Biochemist: How does a small helical binder hold a surface that mixes greasy side chains with glutamines, charges and exposed backbone? That is the problem posed by the bacterial nucleoid-associated protein ENQ53_01775.

The target sequence: MSRQFGNLIKQAQALQERMLKFQQELDAKEFEGQSGGGLVKAVVNGKLMLLSLNISKDAITPDDPEMLEDLIFAAIKSAQEKAANTIKEEMNKITGGMGINLPGMF

The starting minibinder, 93 residues long: SNLTPEERERLLSSLVDLIVLAEFLNDMFLELLDTFNDKRATYFRIKDDGDYSSLAKRIAKSDWKLAEKRKNNAYEKLMFVIRKIEEVLEALA

A model of the two together, with the target as the first chain:
């Protein structure tokens, strides 16, 4: 009797551990985005928070500050898109292992 | 009931997975909801303030919309999993 119940408990514990590891890895990961062929580089974390911004002197155009702003915004968005895509892929791996297909939902 | 022991075991295993996933998605949704509220508040606080640059306002609006999308996606996934739990419970009844 307890063998089947014990198997369900172990299954739940294993999945909870995978979910915890997913959260820990995501919090520790960094994602880089670039714009202007590398003139501006942005790094975000798994919560999409900006951690760093690197601007090449070659990106600085005093006569056109809107161009620099566009490069900064694009680099940040690129980093955030990479992070979001990785989150989606990792979650799909976890749910796919359960036999639950949520591909359009993550 | 009409369930074989093997069918019942498969449904119970699926139910365990769905419950763990629902708990995770609920926690994720609540965190994303808090983030959405914070980002929306930041944007509406600064959008008409001349002390903030155009870039700062663009980033704040983008952050708000991204947080909204992530919050909505998490909610939709949670509701999908809850509906699957209900289906499994009905099959076990």
């Amino acid at each position: 009797m307890s063998r089947q119940f014990g198997n369900l408990i172990k299954q739940a514990q294993a999945l909870q551990e995978r979910m915890l590891k997913f959260q820990q890895e995501l919090d520790a990961k960094e994602f880089e985005g670039q714009s202007g062929g590398g003139l501006v580089k942005a790094v975000v974390n798994g919560k999409l928070m900006l951690l760093s911004l690197n601007i090449s002197k070659d990106a600085i155009t005093p006569d056109d500050p809107e161009m620099l702003e566009d490069l900064i915004f694009a680099a940040i968005k690129s980093a955030q898109e990479k992070a979001a895509n990785t989150i989606k892929e990792e979650m799909n791996k976890i749910t796919g292992g359960m036999g639950i297909n949520l591909p359009g939902m993550f | 009931s009409n369930l074989t022991p093997e069918e019942r075991e498969r449904l119970l295993s699926s139910l365990v997975d769905l419950i763990v996933l629902a708990e995770f998605l609920n926690d994720m949704f609540l965190e994303l909801l808090d983030t959405f509220n914070d980002k929306r508040a930041t944007y509406f606080r600064i959008k008409d303030d001349g002390d903030y640059s155009s870039l700062a306002k663009r980033i704040a609006k983008s952050d708000w919309k991204l947080a909204e999308k992530r919050k909505n996606n998490a909610y939709e996934k949670l509701m999908f999993v809850i509906r699957k739990i209900e289906e499994v419970l009905e099959a076990l009844a």

Structural biologist: The binder's first helix lays Val16, Val20, Leu21 and Phe24 along a largely hydrophobic strip that includes the target's Leu8, Leu15, Met19 and Phe22. Its second helix covers the target's Phe73 and Leu48, and both reach the target's tail, Ile100 to Phe106. All structures and binding outcomes here are computed estimates, not measurements. Each round alters the current lead, which is replaced only by a better variant.

Biochemist: Does Asp17Tyr/Asn73Leu/Glu76Leu/Lys77Tyr improve complementarity with the target?

Structural biologist: No, predicted binding worsens. Tyr17 still rests against the target's Leu15 and Met98 but loses the aspartate's hydrogen bond to Gln11. Tyr77 gives up the lysine's bond to the backbone of target Met105. Leu73 adds packing on that methionine, while Leu76 finds no partner. Trading polar bonds for bulk seems unprofitable here.

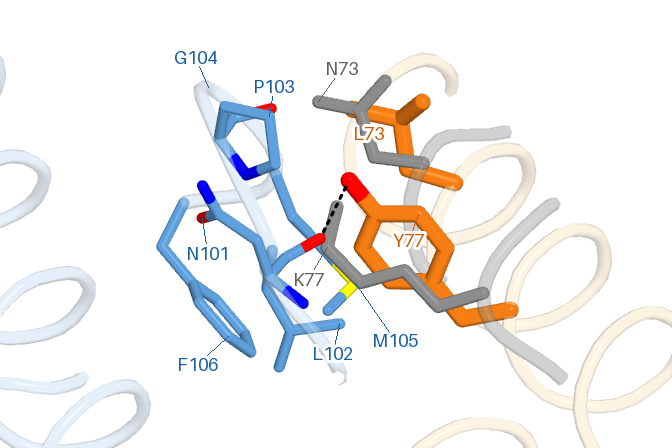
Lys77Tyr and Asn73Leu beside target residues Asn101 to Phe106, with old side chains gray, new ones orange and the target's residues blue. Here and below, any dashes link polar atoms that lie close in one sampled model; the text counts only contacts that most of the models share.

Biochemist: Would Val16His/Leu18Ala make a stronger or a weaker candidate?

Structural biologist: Much weaker, it seems, and the prediction yields no dependable binding arrangement. Val16 sits against the target's Leu8 and Ala12, and Leu18 against its Ile100. A polar ring in one place and a mere methyl in the other could each spoil hydrophobic packing.

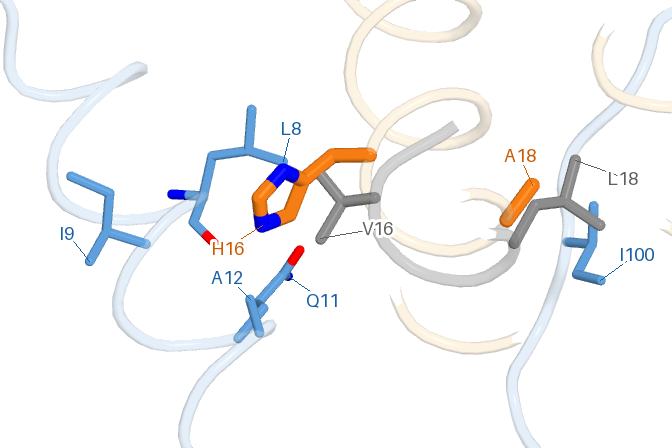
Val16His and Leu18Ala near target Leu8, Ala12 and Ile100.

Biochemist: Is binding gained or reduced with Leu12Arg/Ser13Pro/Asp17Ser/Glu31Asp?

Structural biologist: Reduced, in the model. Pro13 touches the target's Leu8, but positions 13 and 17 both lose their hydrogen bonds to its Gln11. The shorter Asp31 no longer forms a salt bridge with target Lys47, and Arg12 has no lasting contact. Those missing polar links are the likely cost.

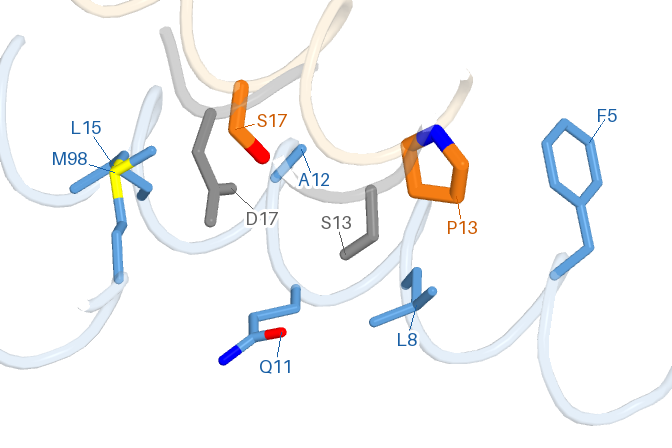
Asp17Ser and Ser13Pro near target Leu8, Gln11, Leu15 and Met98.

Biochemist: Does Glu9Leu/Ser13Asp improve the fit?

Structural biologist: No, computed binding worsens sharply, and the variant cannot be placed reliably. Glu9 only grazes the target's Gln4, whereas Ser13 hydrogen-bonds to its Gln11. A charged group may fit badly where that small hydroxyl sits, though this remains an inference.

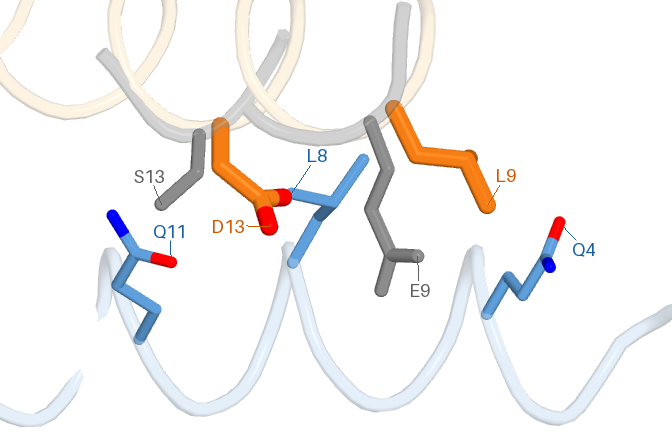
Ser13Asp and Glu9Leu, laid onto the earlier design's pose, near target Gln4, Leu8 and Gln11.

Biochemist: Is Glu23Thr/Phe24Tyr a stronger or a weaker candidate?

Structural biologist: Far weaker by prediction, again without a trustworthy pose. Phe24 nestles among the target's Met19, Phe22 and Met91, while Glu23 just brushes its Gln16. Tyrosine adds a hydroxyl and threonine is less suited to helices, but there are no new contacts to show which matters.

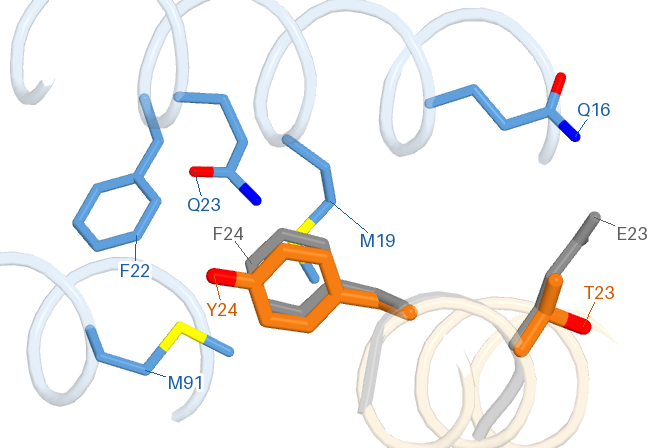
Phe24Tyr and Glu23Thr, laid onto the earlier design's pose, near target Gln16, Met19, Phe22 and Met91.

Biochemist: Is binding gained or reduced with Leu12Glu/Ser13Ala/Ile59Met/Arg70Asn?

Structural biologist: The prediction is reduced binding. Glu12 gains a hydrogen bond to the target's Gln4, and Met59 reaches its Ile76 as well as Phe73. However, Ala13 keeps only the backbone bond to target Gln11, and Asn70 largely loses the arginine's packing on target Leu48. The losses apparently outweigh the gains, so the starting design still leads.

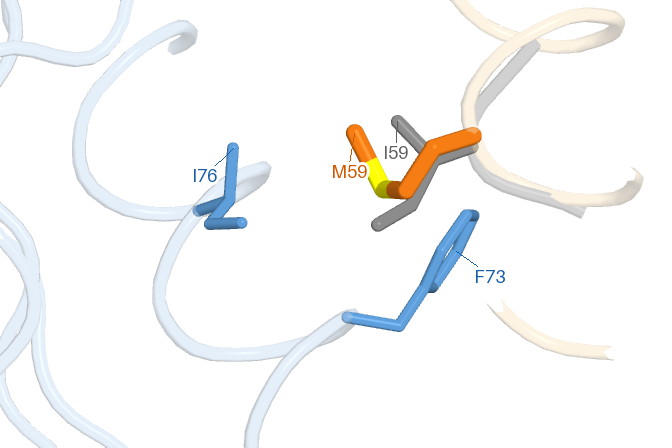
Ile59Met beside target Phe73 and Ile76.

Biochemist: Does Leu12Glu/Lys77Asp improve complementarity?

Structural biologist: Yes, predicted binding improves greatly, and this becomes the current lead. Lys77 bonds to the backbone of target Met105; Asp77 bonds to the backbone of both Gly104 and Met105 and packs against Leu102. A short carboxylate is well suited to accepting bonds from a loop's exposed amides. The binder's Leu25 and Arg70 also gain contacts with the tail. Glu12 only skims the target's Gln4 and Leu8, so Asp77 is the likelier cause, although the swaps are not separated.

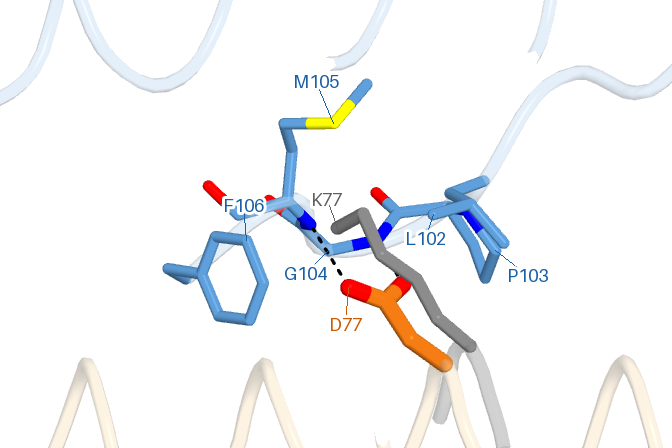
Lys77Asp beside target Leu102, Gly104 and Met105.

Biochemist: Would Glu9Asp/Val20Ile be stronger or weaker?

Structural biologist: Neither; it is modelled as about equivalent, and the lead stays. Ile20 meets the same target residues as valine, Ala12, Leu15 and Gln16, so the extra carbon seems merely tolerated. Asp9 loosens the contact with target Gln4 at no evident cost.

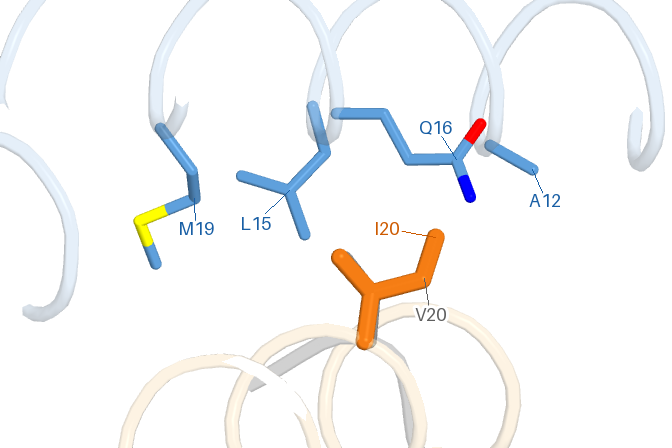
Val20Ile against target Ala12, Leu15, Gln16 and Met19.

Biochemist: Is binding gained or reduced with Leu18Met/Leu21Ile/Leu66Tyr/Ala74Arg?

Structural biologist: Greatly reduced, by prediction. Leu21 spans the target's Met19, Thr95 and Met98, but isoleucine, branching nearer the backbone, keeps only Thr95. Met18 and Tyr66 retain their partners. Arg74 gains packing on target Phe106, while the binder's Asp77 loses its bond to target Met105. Poorer filling and a disturbed tail may both contribute.

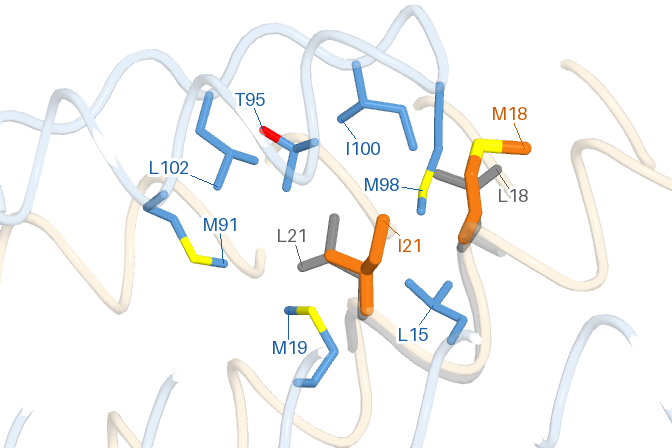
Leu21Ile and Leu18Met near target Met19, Thr95, Met98 and Ile100.

Biochemist: Does Val16Ala/Phe24Tyr/Asp77Trp/Val81Ile improve the fit?

Structural biologist: No, modelled binding worsens. Ala16 makes only faint contact with the target's Leu8 and Ala12. Trp77 packs broadly and bonds to the backbone of target Pro103, but surrenders the bonds to Gly104 and Met105, and Ile81's added packing on the tail does not rescue the variant. Tyr24 keeps its hydrophobic neighbours and bonds to target Gln23, so tyrosine can be accommodated there.

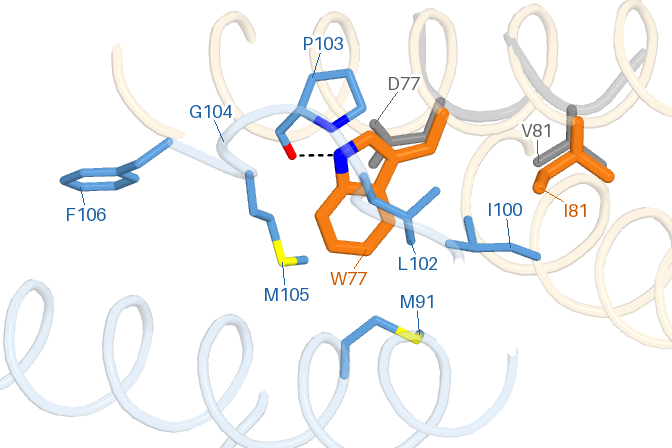
Asp77Trp and Val81Ile near target Met91 and Ile100, and Leu102 to Phe106.

Biochemist: Would Val16His/Asp63Glu/Arg70His/Phe80Leu be stronger or weaker?

Structural biologist: Much weaker, the model suggests. His16 keeps the target's Leu8 but loses Ala12. His70 holds target Leu48 while exchanging Phe106 for Ala84, and Leu80 mostly lets go of the tail's Ile100 and Pro103. Glu63 stays peripheral. Both variants with His16 fare very badly, which casts suspicion on it without isolating it.

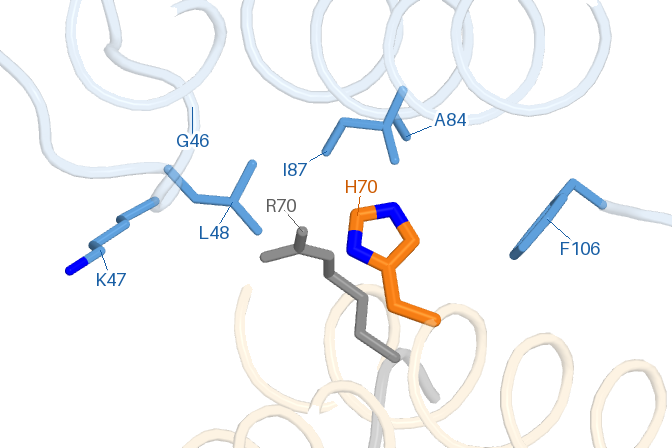
Arg70His near target Leu48, Ala84 and Phe106.

Biochemist: Is binding gained or reduced with Leu25Phe/Ser62Asn/Ala74Gly/Phe80Met?

Structural biologist: Neither; it is predicted to be essentially unchanged, so these swaps are not kept. Phe25 adds the target's Met91, and Asn62 moves its hydrogen bond from target Lys77 to Gln80. Gly74 loses a marginal contact. Met80 holds the tail's Leu102 and Pro103, suggesting that a long, flexible hydrophobe can stand in for the ring.

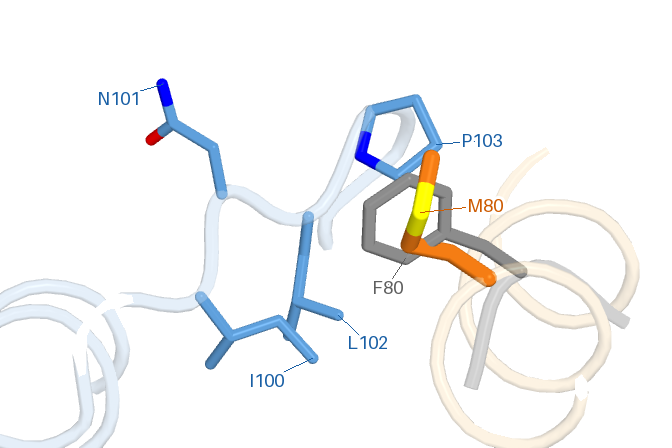
Phe80Met beside target Ile100, Leu102 and Pro103.

Biochemist: Does Arg70Gln/Glu76Ala improve complementarity?

Structural biologist: No, computed binding worsens. Arg70 lies against the target's Leu48 and Phe106, whereas Gln70 only brushes Lys47 and Leu48. Ala76 likewise loses most of the glutamate's contact with target Pro103. Long charged side chains also supply packing surface, and shortening them probably forfeits it.

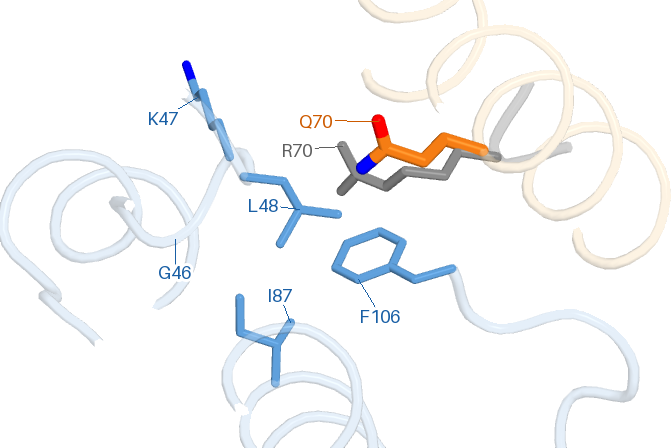
Arg70Gln near target Lys47, Leu48 and Phe106.

Biochemist: Is Glu9Arg/Asp77Asn a stronger or a weaker candidate?

Structural biologist: Neither; it seems equivalent in the prediction, and the lead stands. Arg9 rests on the target's Gln4, as glutamate does. Asn77 keeps the packing and the backbone bond to target Gly104, losing the one to Met105. Compact shape and hydrogen bonding may matter more than charge here, unless Arg9 masks a loss.

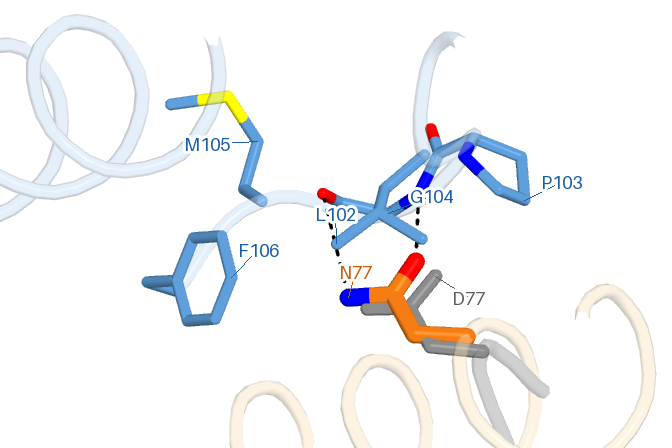
Asp77Asn beside target Leu102, Gly104 and Met105.

Biochemist: Is binding gained or reduced with Glu9Arg/Met28Lys/Leu32Phe/Lys39Asn?

Structural biologist: Gained, according to the model, making this the current lead. Lys28 preserves the methionine's packing on target Phe106 and adds a hydrogen bond to Gln23. Phe32 settles against that same Phe106, which leucine hardly reaches. Arg9 stays on target Gln4, and Asn39 loses a slight contact with target Met49. The new contacts look helpful, but four swaps arrive together.

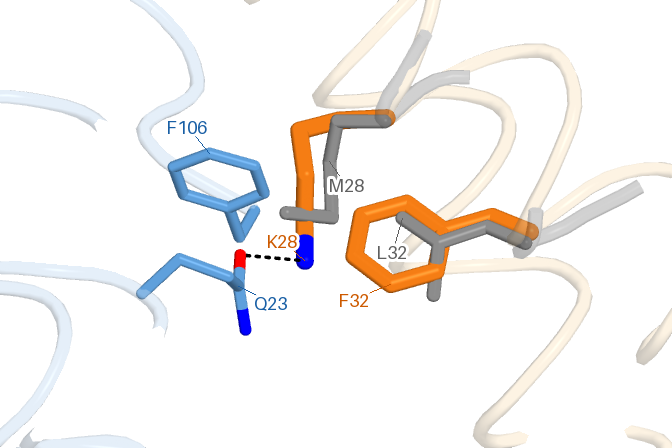
Met28Lys and Leu32Phe beside target Gln23 and Phe106.

Biochemist: Does Lys28Met/Phe32Leu improve the fit?

Structural biologist: No, predicted binding is about unchanged, and the lead is retained. These reversions remove the bond to target Gln23 and most of position 32's contact with Phe106, although the binder's Leu25 now packs on that ring. Lys28 and Phe32 therefore seem dispensable as a pair. Arg9 or Asn39 may underlie the previous gain, but their contacts do not explain it.

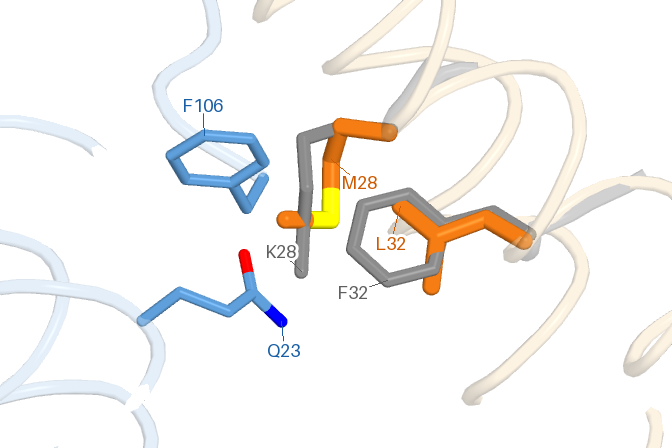
Lys28Met and Phe32Leu beside target Gln23 and Phe106.

Biochemist: Which design comes out best overall?

Structural biologist: The one carrying Glu9Arg/Leu12Glu/Met28Lys/Leu32Phe/Lys39Asn/Lys77Asp. It is predicted to bind far better than the start, with a confidently modelled interface.

Its sequence: SNLTPEERRRLESSLVDLIVLAEFLNDKFLEFLDTFNDNRATYFRIKDDGDYSSLAKRIAKSDWKLAEKRKNNAYEDLMFVIRKIEEVLEALA

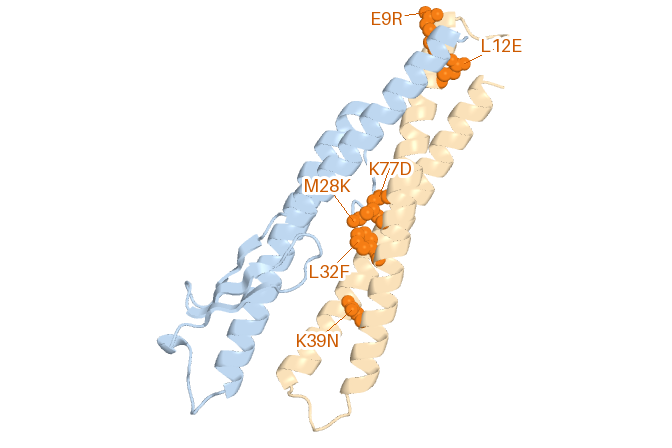
The whole final complex, with the target pale blue, the binder pale orange and side chains that differ from the start as orange spheres.

Biochemist: So what does this target want from a binder?

Structural biologist: The predictions favor a well-fitted hydrophobic face held by polar anchors. On the binder, that means valine at 16, valine or isoleucine at 20, leucines at 18 and 21, and an aromatic ring at 24. Ser13 and Asp17 bond to the target's Gln11, Glu31 pairs with its Lys47, and Arg58 with its Asp70, while the binder's Ile59 covers target Phe73.

At the target's tail, they favor a short hydrogen-bond acceptor at binder position 77, aspartate or asparagine, supported by a long Arg70 and by phenylalanine or methionine at 80. Positions 28 and 32 are more forgiving.

They argue against histidine or alanine at 16, isoleucine at 21, large rings at 77, shortening Arg70 and sacrificing the bonds to target Gln11. Since those swaps all come in combinations, each warning is an inference.